The antibody Fv in this story covered a patch of an acyl carrier protein from Oxalobacteraceae: a helix with greasy and acidic side chains on its face, the loop that follows it, and part of the C-terminal tail. All structures and effects here are unverified predictions from a model, not measurements.

Target: MQLANIKERIATCLEKNLDTDRQKLLSDTPFTDLDYDSLTMAEIIFMLEDEFNVKFDNVSSNDYPTNLTDLAKQIQQLLPSGAEVSTASTVPVGTMLQPGAQQC

Starting binder: VH: EVQLVQSGAEVKKPGESLKISCKGSGYDSNRLIIGWVRQMPGKGLEWMGVILFRNGDIRYSPSFQGQVTISADKSISTAYLQWSSLKASDTAMYYCARTEFEWLPSGIQLGMDVWGKGTTVTVSS VL: QSVLTQPPSASGTPGQRVTISCSGSSSNIGASYVYWYQQLPGTAPKLFIYRNNERPSGVPDRFSGSKSGTSASLAISGLRSEDEADYYCAAWDFSLQMVVFGTGTKVTVL

The predicted pose of the binder on its target:
């Protein structure tokens, strides 16, 4: 999957669920400058694991993502080669969300 | 200060349903992250899963996915653990714990810094 | 199934240093911070060490943690009778996507 498409999907997900300025995300504003705290980062990680059907793994990367591009690159590395993710946003099988929980 | 108050001991028969509760007090319920831990008699600790109250996101241990239901009602700061059909092997102590999530260069962290006193569940014929 | 391996017991006399090992893998201790919990008989666990070697407020400084590679260690210096408890290490496992606990170590004060 192309990095630009991953970035757009993440920006859409965060804009919808966190009411974050899309342009600030796409300009790689550091997450600390967006006042994302640890709870917000936990929510982001879980939402993106579900959206992209990936599991974040520090073994593949030793760097904490600080902006949208960093996060998108980590997701790109975690996606299987030749794997396709539906363009329609859905909760993957095996994801457990409480009824009424927000999705990308 | 955060306190976690768990529901009282339960004695049930196999096949019965059960829902136990964990009520948090002392801070904003939207910021609660509650994990569940099982301890079978004479055994160690087993992580069952976690729920983020603000958005309702749940993560289960693979061993417990499909075996229990974790939920919350953030309007009353309460997390739940629920079985649709209890087995004798569900006999255990069940703890809830406030979980601190951090994504750091050294890894993802789920520390449990405040614990409830536990709910004893006994399932026998 | 992957649990962190601890010795089932450890013992010492008052004033001695006791060390508890915790053996894991690259998918858990090797990639994540280690936490330690004390469980006194009949009570809930209590967080004693977080982020490998930090103590919450109220935990005595005679408790110390360390981590090297895929193993961690809890040391209790100046052992006291009130330290008699079960001790569990814990870490996030990226392969299993869960918290894994150690098998537990019963510390006995002789």

Binder residues are labelled HC (heavy chain) or LC (light chain), and unlabelled residues are the target's. Numbering runs sequentially along each chain. Each mutant was built on, and compared with, the best design so far, called the reference.

The first mutant combined HC R31->N and HC F101->L. The arginine had formed a salt bridge with D37 and leaned on L39, while the phenylalanine had rested on A42 and F46. With both mutations, the binder was predicted to bind far less avidly. The model could not place it reliably. Lost charge pairing or reduced packing could have been responsible.

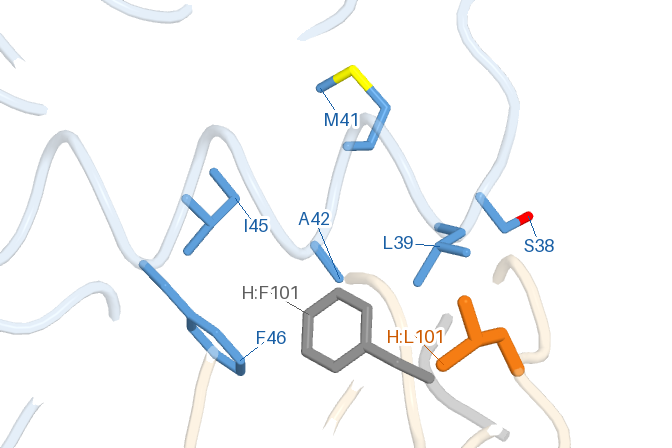
HC F101->L near A42, I45 and F46, with the old side chain gray, the new one orange and the target's residues blue. In every panel, a dashed line is a polar contact in that particular model; only those that persist from model to model count as bonds in the text.

LC S32->Y enlarged a CDR-L1 residue that had no consistent contact with the target. Against the reference, it likely tied on binding. The tyrosine only grazed D57 and V59, apparently too lightly to matter.

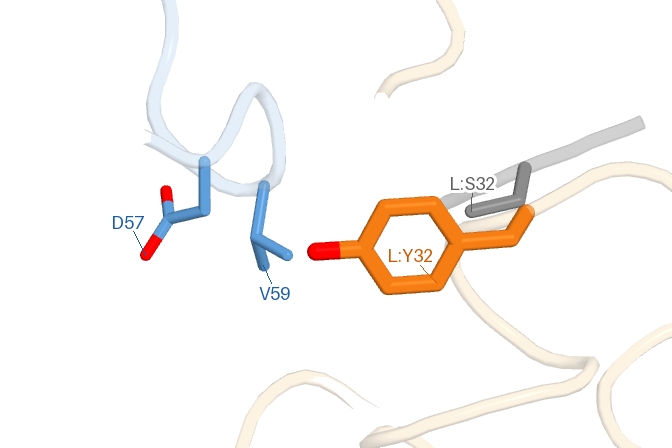
LC S32->Y beside D57 and V59.

HC L52->I reshaped a CDR-H2 side chain that lay against E43 and F46. This left the predicted interaction about where it was. Isoleucine kept both contacts and reached A42, so a hydrophobic residue of equal size seemed to do the same job.

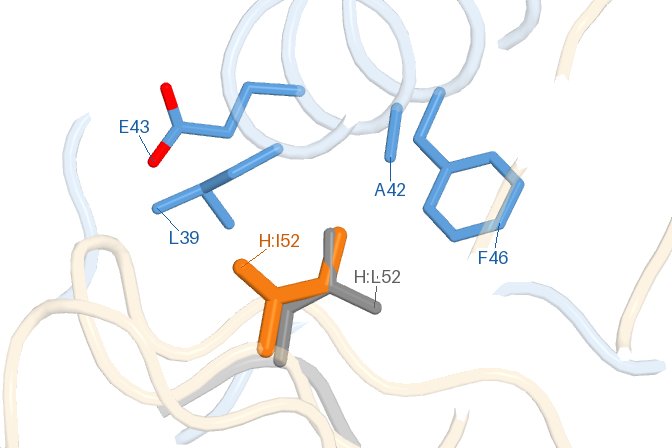
HC L52->I with L39, A42, E43 and F46.

Next came HC R54->Q with LC F94->L. The arginine had touched L39, hydrogen-bonded to T40 and formed a salt bridge with E43; the phenylalanine had lain along D57 and N58. Once these were swapped, the modelled binder held on far more loosely. No convincing pose emerged. Glutamine cannot form a salt bridge and leucine offers less surface than phenylalanine, so either could have contributed.

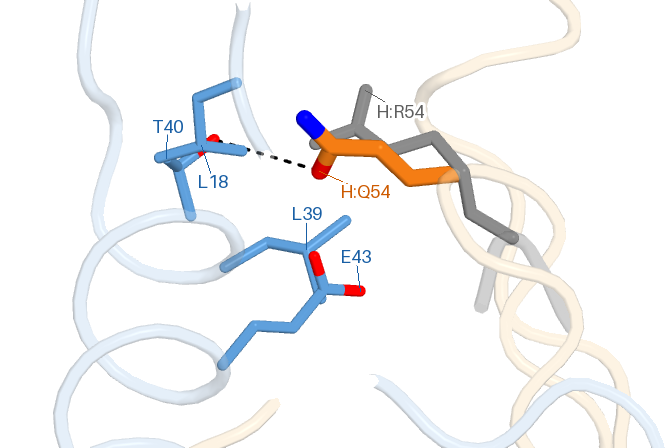
HC R54->Q near L39, T40 and E43.

HC N55->D put a negative charge on a residue that sat against E43. Engagement with the target was predicted to be impaired. The binder took up a different pose, with the aspartate touching S60 and hydrogen-bonding to Y64. Repulsion from E43 plausibly disfavored the original arrangement.

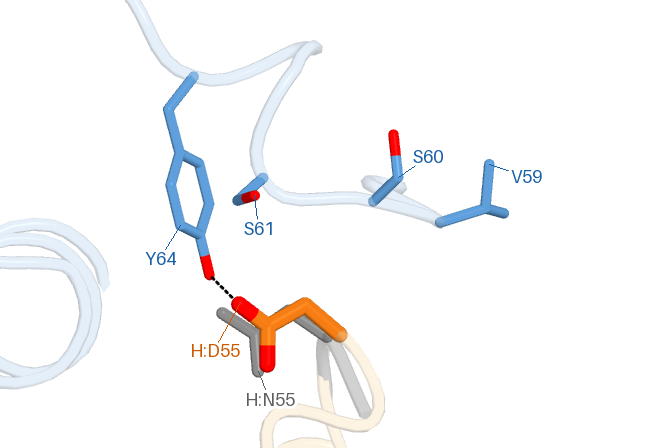
HC N55->D near S60 and Y64, with the earlier binder overlaid on the mutant's pose.

HC R31->F and HC R59->I replaced the arginine at D37 and another that bridged to E49 and D50 while lying on F46 and hydrogen-bonding to its backbone. Computed binding strength was far lower than for the reference, and the pose became uncertain. Neither hydrophobic replacement could pair with a carboxylate, which probably mattered on so acidic a surface.

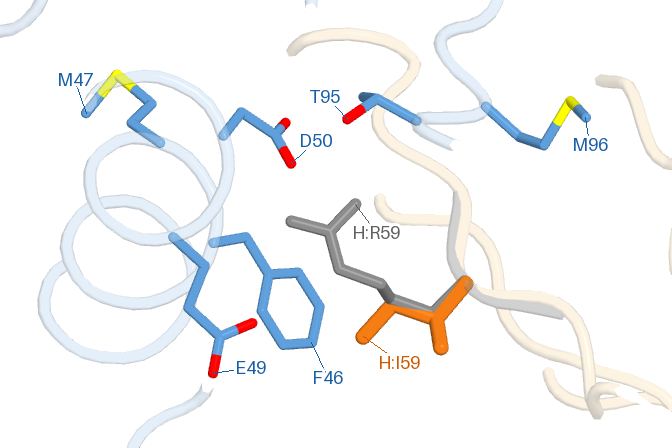
HC R59->I near F46, E49 and D50, overlaid on the reference pose.

HC I33->Y and HC R54->Y introduced tyrosines at neighboring sites, both touching L39 and the latter also holding T40 and E43. With this pair, the binder was expected to bind far less avidly. It found no dependable position, perhaps because of crowding around L39, the missing salt bridge, or both.

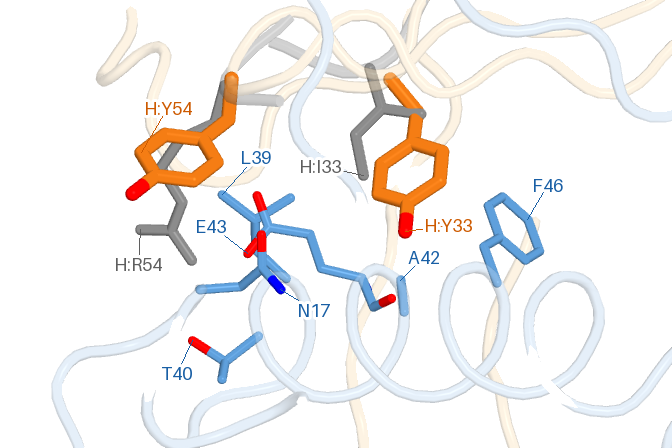
HC I33->Y and HC R54->Y near L39, T40 and E43, overlaid on the reference pose.

HC L52->T returned to the leucine against E43 and F46. Against the reference, it lost heavily on predicted binding, leaving no trustworthy pose. Threonine branches like the tolerated isoleucine but is smaller and polar, which suggested that this spot needed enough hydrocarbon to cover F46.

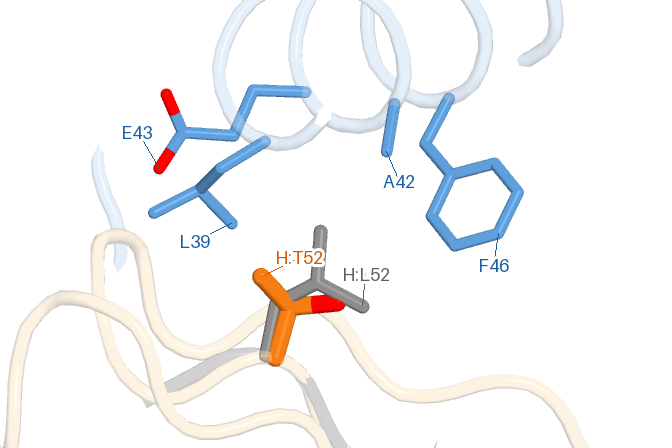
HC L52->T near A42, E43 and F46, overlaid on the reference pose.

HC N55->Y and HC F101->N changed the asparagine beside E43 and the ring on A42 and F46. Together they greatly weakened the modelled interaction. With no reliable complex to inspect, the effect of the added ring could not be separated from that of the removed one.

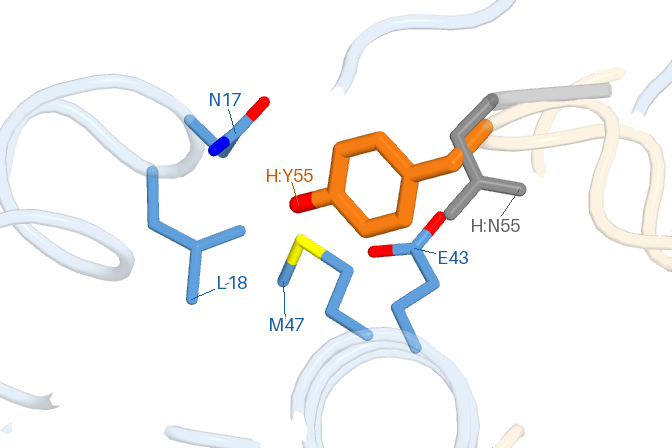
HC N55->Y near N17, E43 and M47, overlaid on the reference pose.

HC P105->G altered a CDR-H3 proline that rested on Y64. Once it was in place, the binder was predicted to bind more tightly, and this mutant became the reference. Glycine merely brushed N58, N62, D63 and Y64, but HC S106 gained a hydrogen bond to the backbone of D57, and the backbone of LC A31 gained one to N58. HC R59 lost its salt bridge to E49. A freer backbone probably let CDR-H3 settle against the target's loop.

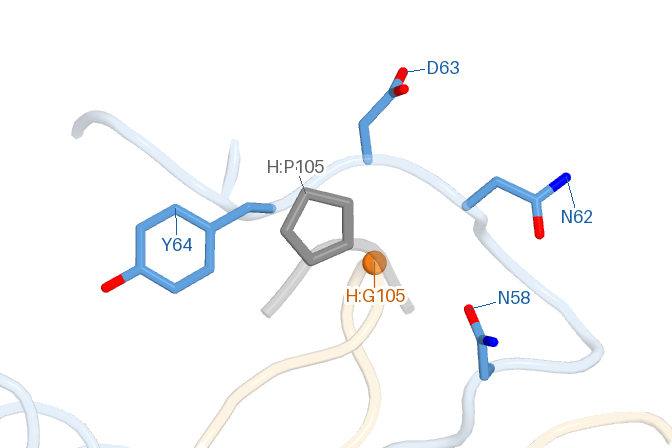
HC P105->G with N58, N62, D63 and Y64.

HC L52->Y was then paired with HC I58->L. The leucine now nestled among L39, A42, E43 and F46, while the isoleucine hardly reached Q98. Predicted engagement was severely impaired, and the binder had no clear placement. Tyrosine may have been too large for that snug site, though the second mutation was never tested alone.

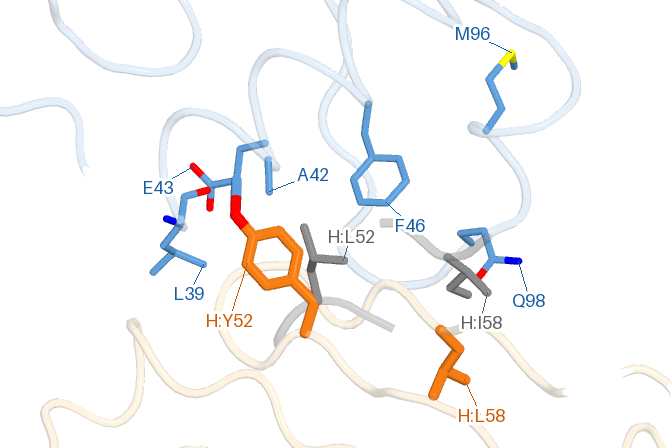
HC L52->Y and HC I58->L with A42, E43, F46, M96 and Q98.

In the mutant with HC N55->R and HC S106->F, the outgoing asparagine had touched E43 and hydrogen-bonded to Q102, and the serine had bonded to the backbone of D57. Computed binding strength rose above that of the reference, and both mutations were carried forward. The arginine lay against E43 and M47 and hydrogen-bonded to N17 and the backbone of Q102. The phenylalanine tucked in among F56, S61, P65, D70, L71 and Q74. A positive charge near E43 and a newly buried ring were both plausible gains, but their shares were unknown.

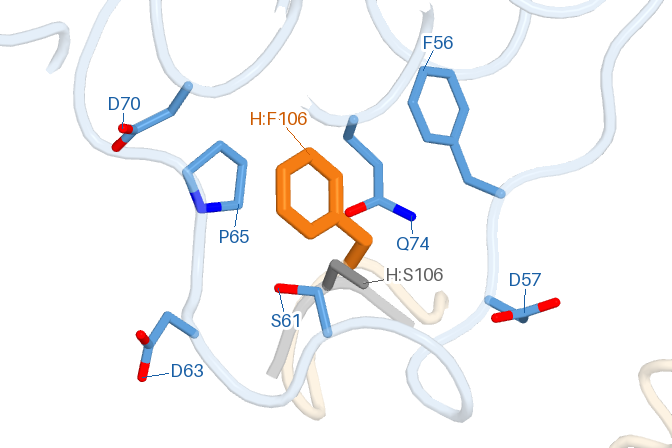
HC S106->F among F56, S61, P65, D70 and Q74.

HC D57->L came with HC F101->S. The aspartate had touched F46 and L97 while sitting close to the like charge of E43, and the phenylalanine still covered A42 and F46. With both, the binder was predicted to bind more avidly, making this the new reference. Leucine packed against E43, F46 and M47, and serine hydrogen-bonded to S38 through both side chain and backbone. Trading repulsion for hydrophobic contact may have helped, as may the new hydrogen bonds. In this setting, at least, HC 101 did not need a ring.

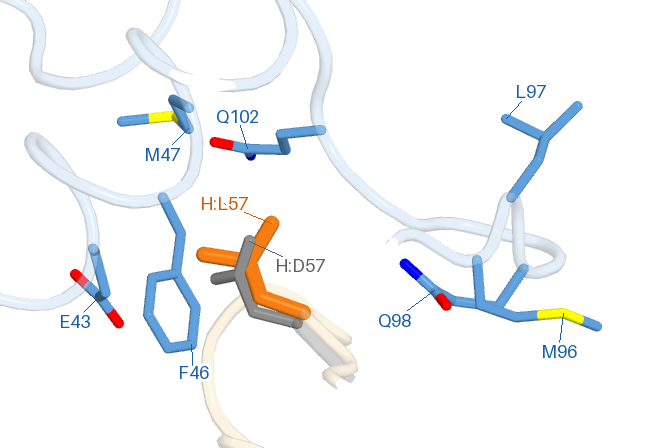
HC D57->L near E43, F46 and M47.

HC R59->E reversed the charge of the arginine that held F46, again bridged both E49 and D50, and lay near the positive K55. Against the reference, it likely lost by a wide margin. The model offered no credible pose. Any attraction to K55 was presumably outweighed by facing two carboxylates with a third.

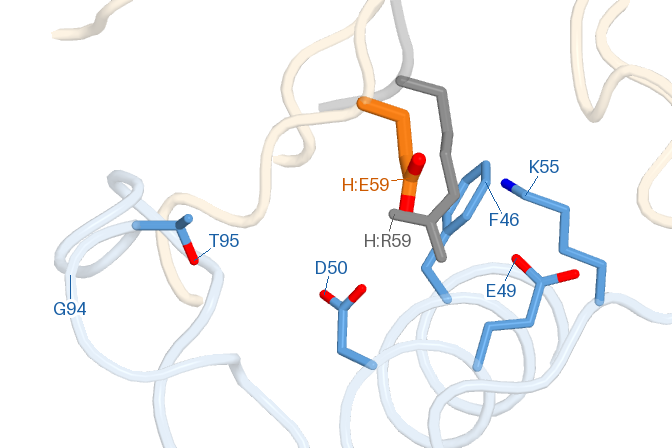
HC R59->E near F46, E49, D50 and K55.

HC G107->D and LC S32->Y changed a glycine that skimmed N58 and a serine with no steady contact. The pair weakened the predicted interaction. The aspartate formed a salt bridge with K55 and the tyrosine met K55 and D57, but the pose shifted: HC W103 left M41 and I45, and HC L52 left A42. The new contacts apparently did not repay those losses. The tyrosine had been neutral alone, which cast suspicion on the aspartate, although the background had since changed.

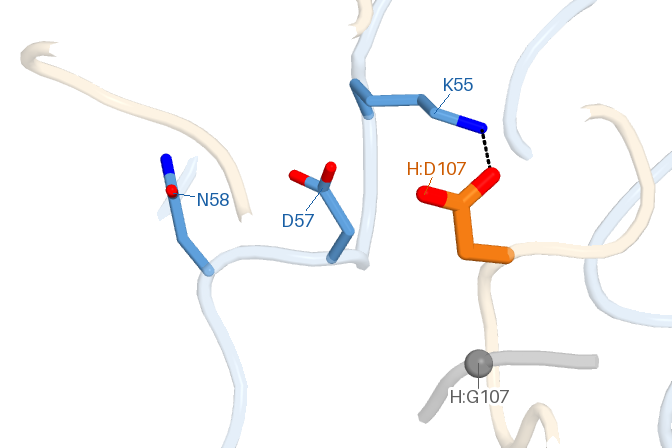
HC G107->D with K55, D57 and N58.

HC I33->F enlarged the CDR-H1 residue resting on L39. Once it was introduced, the modelled binder held the target more loosely. The ring kept L39 and added A42, while HC F106 lost a backbone hydrogen bond to N58. Extra bulk may have nudged the binder, but the contacts did not clearly explain the drop.

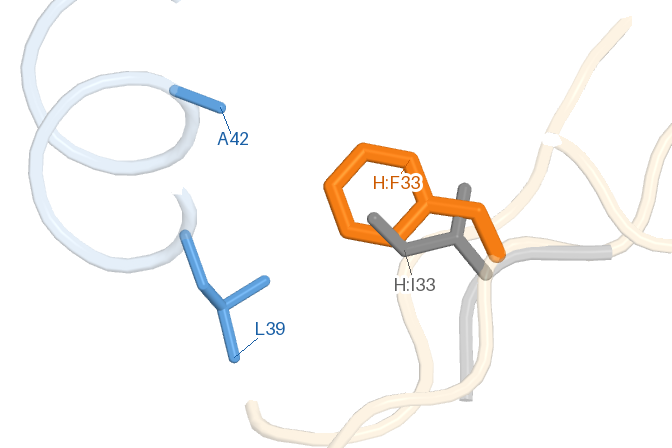
HC I33->F with L39 and A42.

The best design therefore carried HC N55->R, D57->L, F101->S, P105->G and S106->F, with the light chain unchanged. It was predicted to bind far better than the starting design, and the model was confident of its interface.

Final binder: VH: EVQLVQSGAEVKKPGESLKISCKGSGYDSNRLIIGWVRQMPGKGLEWMGVILFRRGLIRYSPSFQGQVTISADKSISTAYLQWSSLKASDTAMYYCARTESEWLGFGIQLGMDVWGKGTTVTVSS VL: QSVLTQPPSASGTPGQRVTISCSGSSSNIGASYVYWYQQLPGTAPKLFIYRNNERPSGVPDRFSGSKSGTSASLAISGLRSEDEADYYCAAWDFSLQMVVFGTGTKVTVL

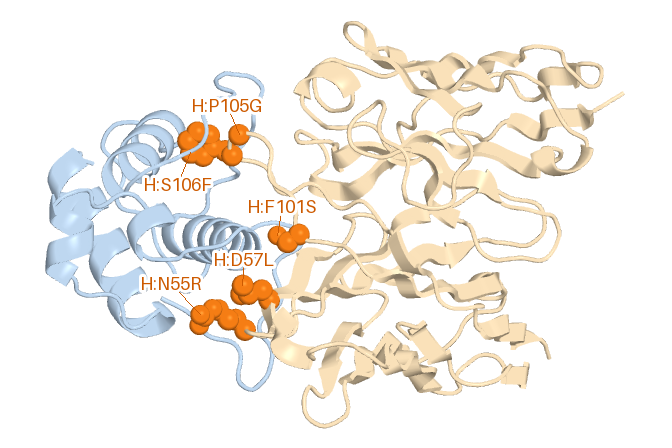
The final complex, with the target pale blue, the binder pale orange and side chains that differ from the start as orange spheres.

The predictions favored a binder that met this target's acids with positive charge: arginine at HC 31 for D37, at HC 54 and HC 55 for E43, and at HC 59 for E49 and D50. Only at HC 59 was an arginine replaced on its own, so the evidence was most direct there. The greasy face of the helix suited medium aliphatic side chains, with isoleucine at HC 33, leucine or isoleucine at HC 52, and leucine at HC 57. In CDR-H3, the favored arrangement had serine at HC 101 bonding to S38, tryptophan at HC 103 covering M41 and I45, a flexible glycine at HC 105, and phenylalanine at HC 106 against F56 and P65.

The predictions argued against acids at HC 55 and HC 59, a small polar residue at HC 52 and a ring at HC 33, and less certainly against a ring at HC 52 or aspartate at HC 107. They also disfavored new contacts that came at the expense of the grip on the helix.